Engineer: The target is eukaryotic translation initiation factor 5A from Eurotiomycetes.

Target sequence: MADDEQVAIDIFTGKKLEDLSPSTHNMDVPNVRRQEYQLLDITDDGFLNLMKEDGTPKDDVKLPPGEVGEKIERLFRTEEKDVNVVVLTAMGEEVAMDAKEVAH

Starting minibinder: SPFSIEEQARFIGTAIFTILYRLRYEEGFSSQEVYRFFIRIMFELEEEYSDEMMDLIVEHFNEEMRRAQ

All structures and binding changes discussed here are computed predictions, not measurements.

Does F61R in the binder reduce binding to the target?

Analyst: Yes, predicted binding falls sharply. Phe61, in the binder's third helix, rests against target Val32, and with arginine there the mutant has no reliable placement on the target. A charged group is probably a poor partner for that nonpolar side chain. The starting sequence remains the working design.

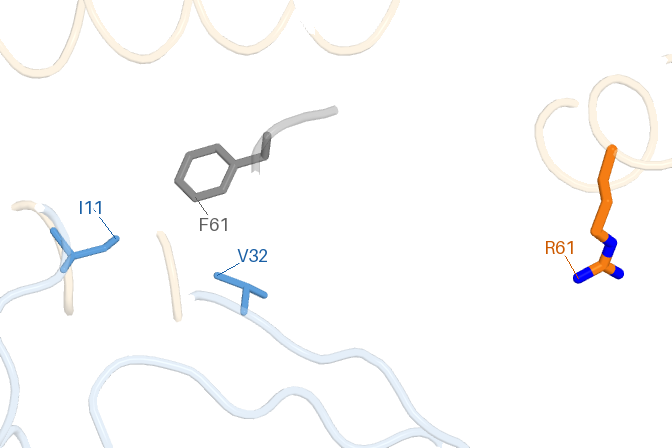
F61R laid onto the earlier pose, with the old side chain gray, the new one orange, and target Ile11 and Val32 blue. Throughout, dashed lines are the polar contacts of just the one model drawn; the text follows the consensus of the predictions, so the two can differ.

Engineer: Is the R67K mutant predicted to be the better binder?

Analyst: No, it is predicted to be comparable. Neither arginine nor lysine at this third-helix position keeps a lasting contact with the target, and the positive charge is conserved. The substitution is not kept.

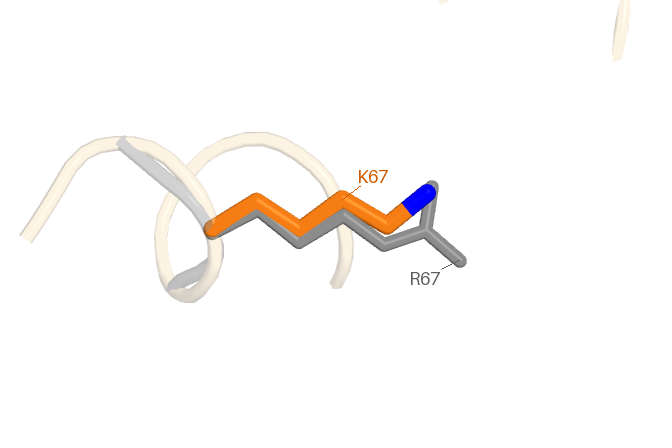
R67K, with the old binder laid onto the new pose and no target residue close enough to draw.

Engineer: M42Y+F43I would impair recognition of the target. True?

Analyst: True, predicted recognition is severely impaired. In the binder's second helix, Met42 lies against target Leu88, while Phe43 covers target Val68, Val95 and Met97. The mutant finds no convincing bound arrangement. Tyrosine may be too bulky for this hydrophobic patch, or branched isoleucine may fit badly, but the pair cannot separate those explanations.

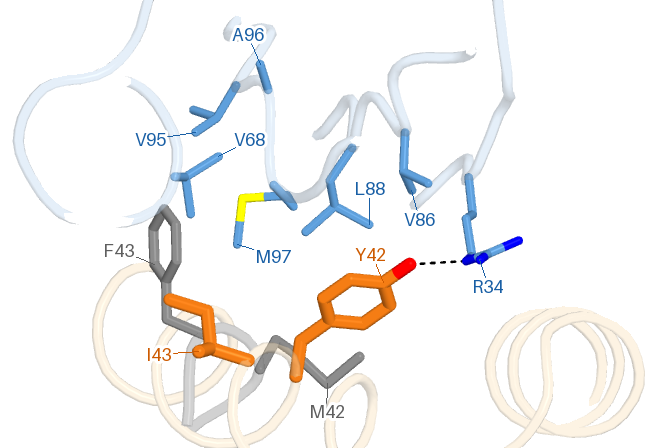
M42Y+F43I beside target residues including Val68, Leu88, Val95 and Met97.

Engineer: Should I expect L20P+Y21H to leave binding intact, or change it?

Analyst: Expect it to stay intact. Both first-helix positions touch target Phe12 before and after, and binder Tyr25 gains a hydrogen bond to target Asp10. Proline usually strains a helix, but its ring and histidine's can apparently still offer the phenylalanine a surface. The working design is unchanged.

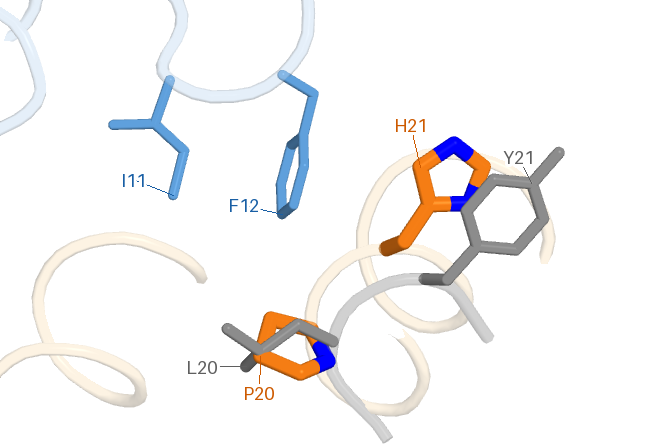
L20P+Y21H beside target Ile11 and Phe12.

Engineer: Describe the predicted binding consequence of M54Q.

Analyst: Decline, and a large one. Binder Met54, in the third helix, lies against target Arg34, whereas the glutamine mutant cannot be placed with confidence. Arginine has a hydrocarbon stem beneath its charged tip, which methionine probably covers better than a polar amide does.

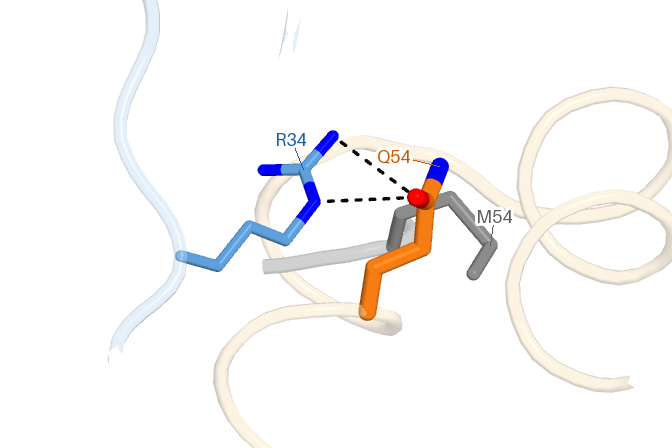
M54Q beside target Arg34.

Engineer: Does S31D+D51S reduce binding?

Analyst: No, it increases predicted binding and becomes the working design. In the third helix, binder Asp51 forms salt bridges with target Arg34 and Lys100 but sits near the negative target Glu36. Ser51 trades those bridges for a hydrogen bond to that glutamate, removing the repulsion.

In the second helix, binder Ser31 touches target Leu17, while Asp31 only grazes target Ile9, Asp10 and Ile11. Binder Arg24 also loses its salt bridge to target Asp10. Neither substitution can be credited alone.

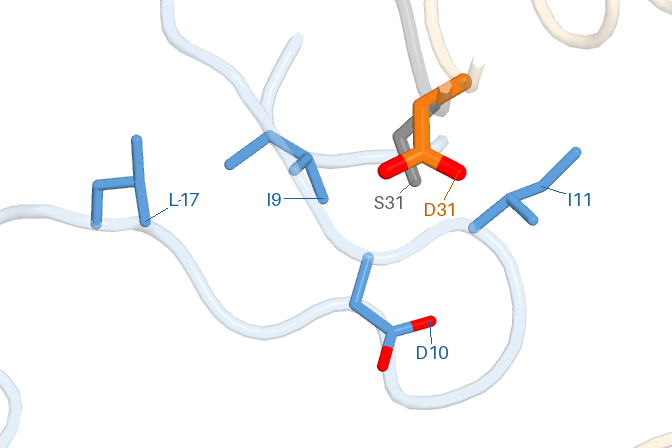
S31D beside target Ile9, Asp10, Ile11 and Leu17.

Engineer: Is Q32H predicted to make that design a better binder?

Analyst: No, the prediction is about the same. This second-helix position has no stable hold on the target as glutamine or histidine, so there is probably little to gain or lose. The binder keeps Gln32.

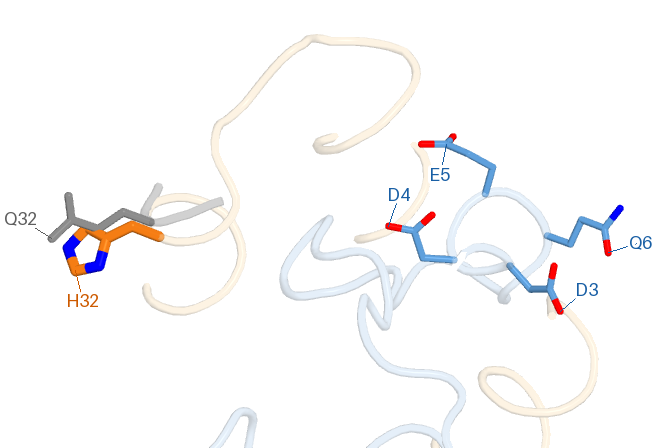
Q32H beside target Asp3, Asp4, Glu5 and Gln6.

Engineer: F17Y+M42Y would impair recognition. True?

Analyst: True, and the predicted loss is large. Binder Phe17, in the first helix, meets target Phe12, and binder Met42 meets target Leu88. With both changed to tyrosine, no dependable complex emerges. M42Y has now appeared in two badly impaired pairs, which casts suspicion on it, though the added hydroxyl at binder position 17 could also hurt.

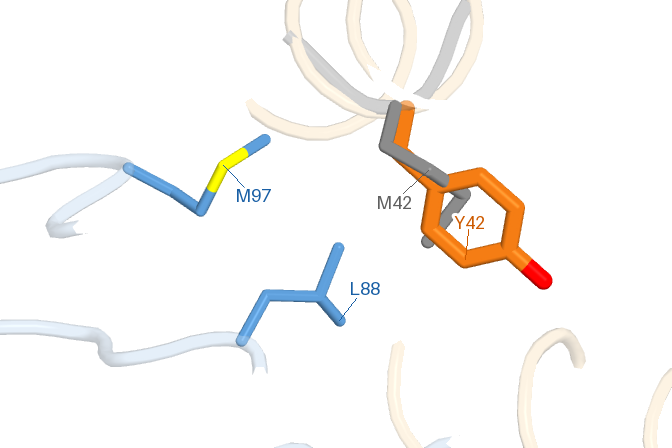
M42Y laid onto the earlier pose, beside target Leu88 and Met97.

Engineer: Should I expect V34E to leave binding intact, or change it?

Analyst: Expect a change for the worse. Binder Val34, in the second helix, makes a nonpolar contact with target Ile11, while glutamate merely brushes target Met27. The binder shifts, and its Phe17, Tyr21 and Arg24 all leave target Phe12. A charge beside the isoleucine seems to unsettle the neighbouring packing too.

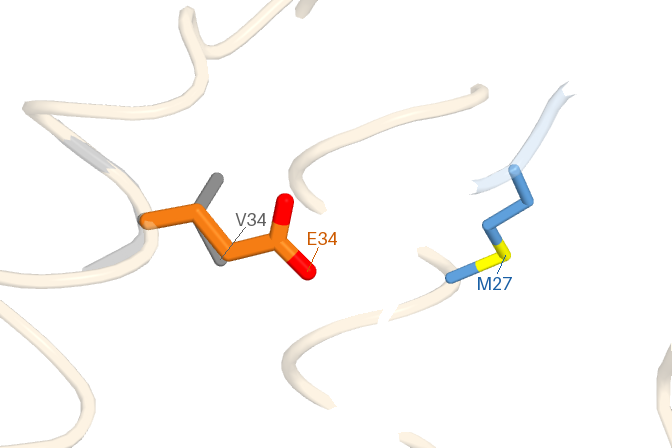
V34E beside target Met27, with the old binder laid onto the new pose.

Engineer: What is the predicted binding consequence of Y25I+E46S?

Analyst: Decline. Binder Tyr25, in the first helix, reaches target Phe12, but the shorter isoleucine holds no steady contact. Binder Glu46, in the second helix, forms a salt bridge with target Arg34 and leans on target Met97. Serine instead hydrogen-bonds to target Asp98. Either loss could matter, and a new salt bridge from binder Glu47 to target Lys71 apparently does not compensate.

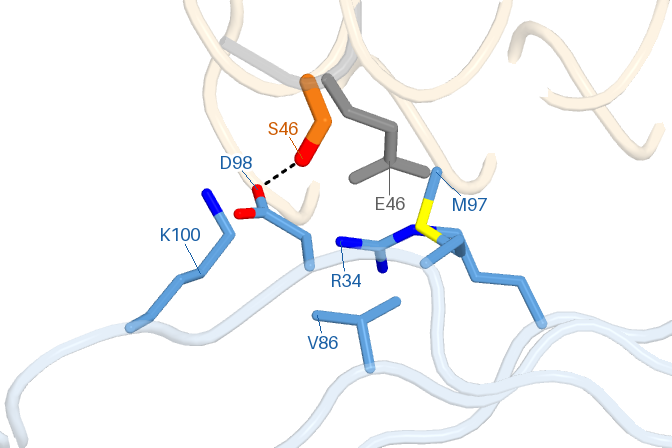
E46S beside target residues including Arg34, Met97 and Asp98.

Engineer: Does R36D+S51D reduce binding?

Analyst: No, predicted binding holds. Binder position 36, in the second helix, has no lasting target contact either way. Restoring binder Asp51 swaps the hydrogen bond to target Glu36 for repulsion, but recovers the salt bridges to target Arg34 and Lys100. These effects may roughly balance, so serine need not explain the earlier gain. The working design retains Arg36 and Ser51.

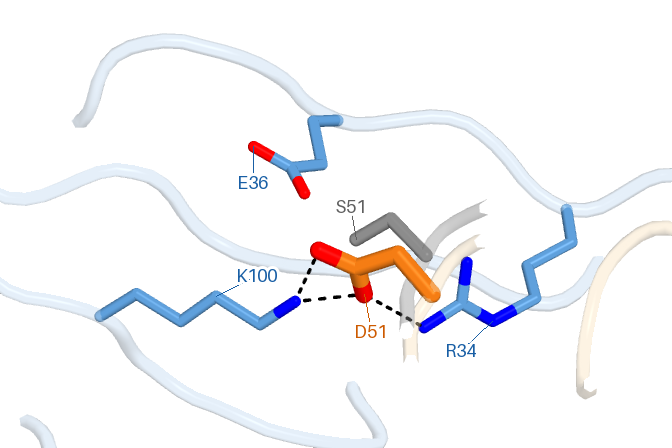
S51D beside target Arg34, Glu36 and Lys100.

Engineer: Is F38D predicted to be the better binder?

Analyst: No, it is predicted to be far worse. Binder Phe38, in the second helix, covers target Val32, which the small, charged aspartate scarcely reaches. The binder moves, taking its Phe17, Tyr21 and Arg24 off target Phe12 and bringing its Asp31 near the similarly charged target Asp28. The ring likely helps seat the whole binder.

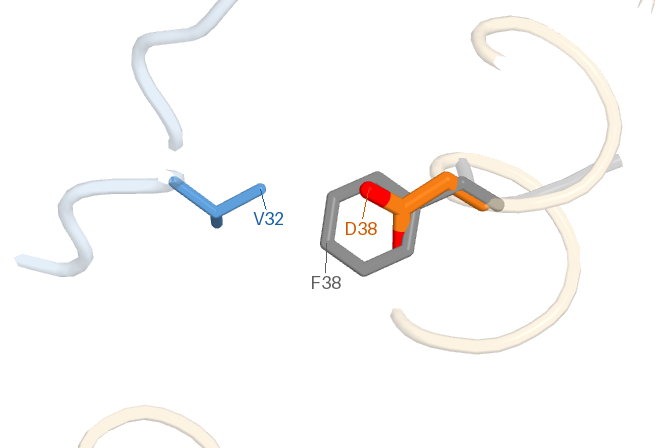
F38D beside target Val32, with the old binder laid onto the new pose.

Engineer: E46R would impair recognition. True?

Analyst: True, modelled recognition suffers greatly. Binder Arg46 gains a salt bridge to target Glu67 and a hydrogen bond to the backbone of target Met97, but the glutamate's bridge to target Arg34 is gone. Serine also gives up that bridge, which suggests it is worth more than the replacement contacts.

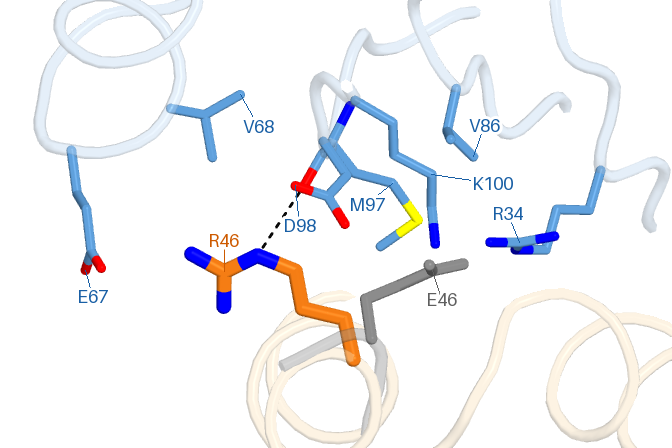
E46R beside target residues including Arg34, Glu67, Met97 and Asp98.

Engineer: Should I expect M42L to leave binding intact, or change it?

Analyst: Expect it to weaken. Leucine keeps the contact with target Leu88 and adds target Met97. However, binder Phe43 loses that same methionine, and binder Tyr35 comes off target Ala90 and Met91. The branched side chain may disturb its neighbours where flexible methionine accommodates them.

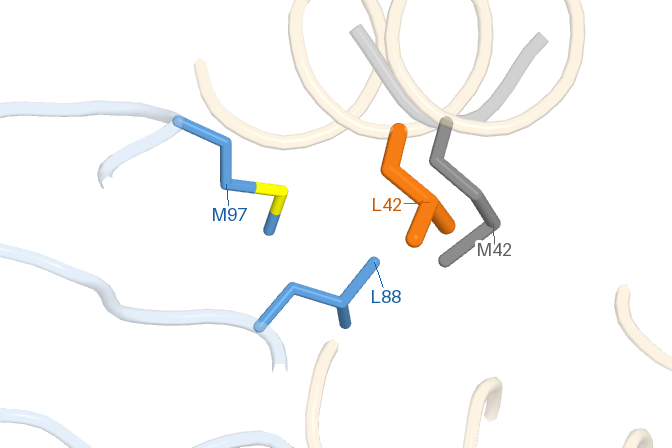
M42L beside target Leu88 and Met97.

Engineer: Give the predicted binding consequence of M42H+F43Y.

Analyst: None, or close to it. Binder His42 keeps target Leu88 and adds target Met97, while binder Tyr43 retains target Val68 and Met97 but loses Val95. A small ring is therefore tolerated at binder position 42, at least in this pairing. Neither substitution is carried forward.

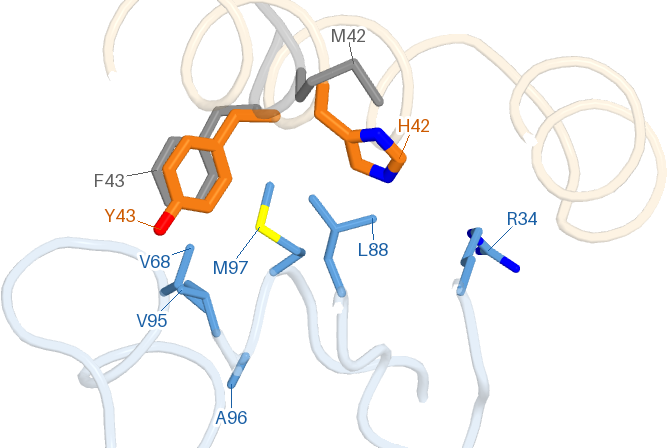
M42H+F43Y beside target residues including Val68, Leu88, Val95 and Met97.

Engineer: Does F43L reduce binding?

Analyst: No, predicted binding increases, and F43L joins the working design. Binder Phe43 touches target Val68, Val95 and Met97, whereas leucine keeps only the methionine, so the contacts do not explain the gain. Leucine favors helices and may sit more comfortably here, but that is an inference.

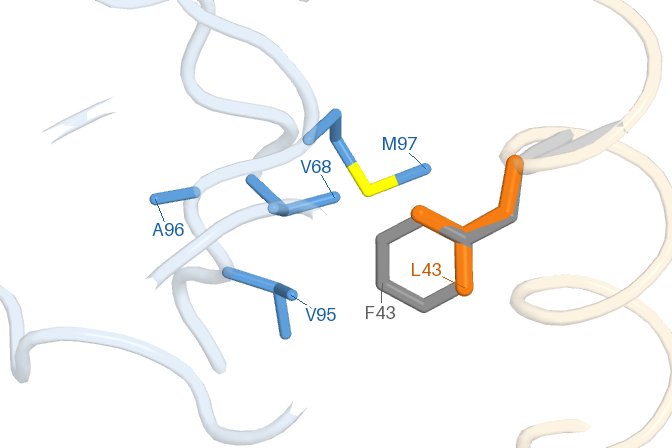
F43L beside target Val68, Val95, Ala96 and Met97.

Engineer: Is Y21R+S51D predicted to bind better than that design?

Analyst: No, it is predicted to be worse. Binder Tyr21 rests against target Phe12, which arginine hardly touches. Binder Asp51 again exchanges the hydrogen bond to target Glu36 for salt bridges to target Arg34 and Lys100. Since S51D is tolerated alongside R36D, the lost aromatic contact is the likelier cause, though it is not isolated.

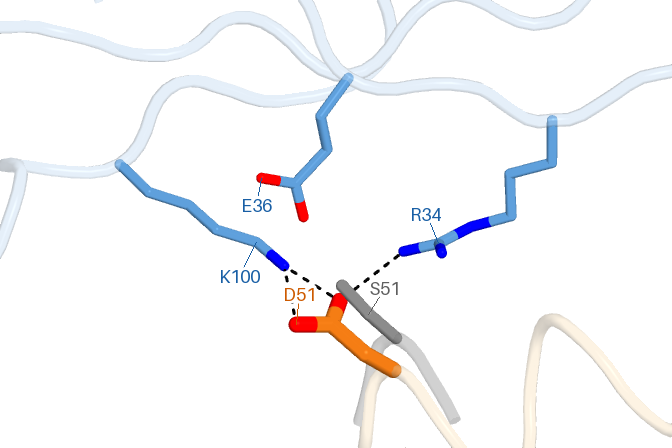
S51D with target Arg34, Glu36 and Lys100.

Engineer: Which design is best overall?

Analyst: The one carrying S31D+F43L+D51S. It is predicted to bind far better than the start, with a confidently modelled interface.

Final sequence: SPFSIEEQARFIGTAIFTILYRLRYEEGFSDQEVYRFFIRIMLELEEEYSSEMMDLIVEHFNEEMRRAQ

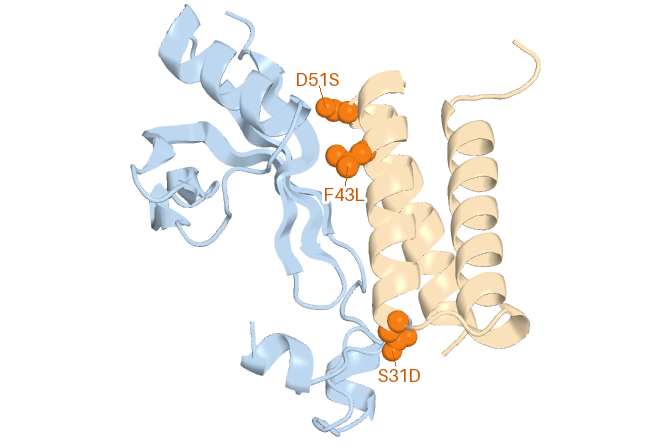
The final complex, with the target pale blue, the binder pale orange, and the side chains changed by S31D+F43L+D51S as orange spheres.

Engineer: What does this target want from a binder?

Analyst: The predictions favor nonpolar cover for target Phe12 and Val32. Binder Phe17, Leu20, Tyr21, Arg24 and Tyr25 gather around the phenylalanine, and position 21 seems to prefer a ring. Binder Phe38, Val58 and Phe61 cover the valine, while binder Asn62 hydrogen-bonds to its backbone.

Target Arg34 appears to want both packing and opposite charge, supplied by binder Met54 and by binder Glu46 and Asp55. Against target Leu88 and Met97, the favored binder pair is Met42 and Leu43. Binder position 51 can accept serine or aspartate, and positions 32, 36 and 67 tolerate the changes tried.

The predictions argue against charges in place of binder Val34, Phe38 or Phe61, glutamine at 54, charge reversal at 46, and leucine or probably tyrosine at 42. They favor preserving these central interactions over simply adding contacts.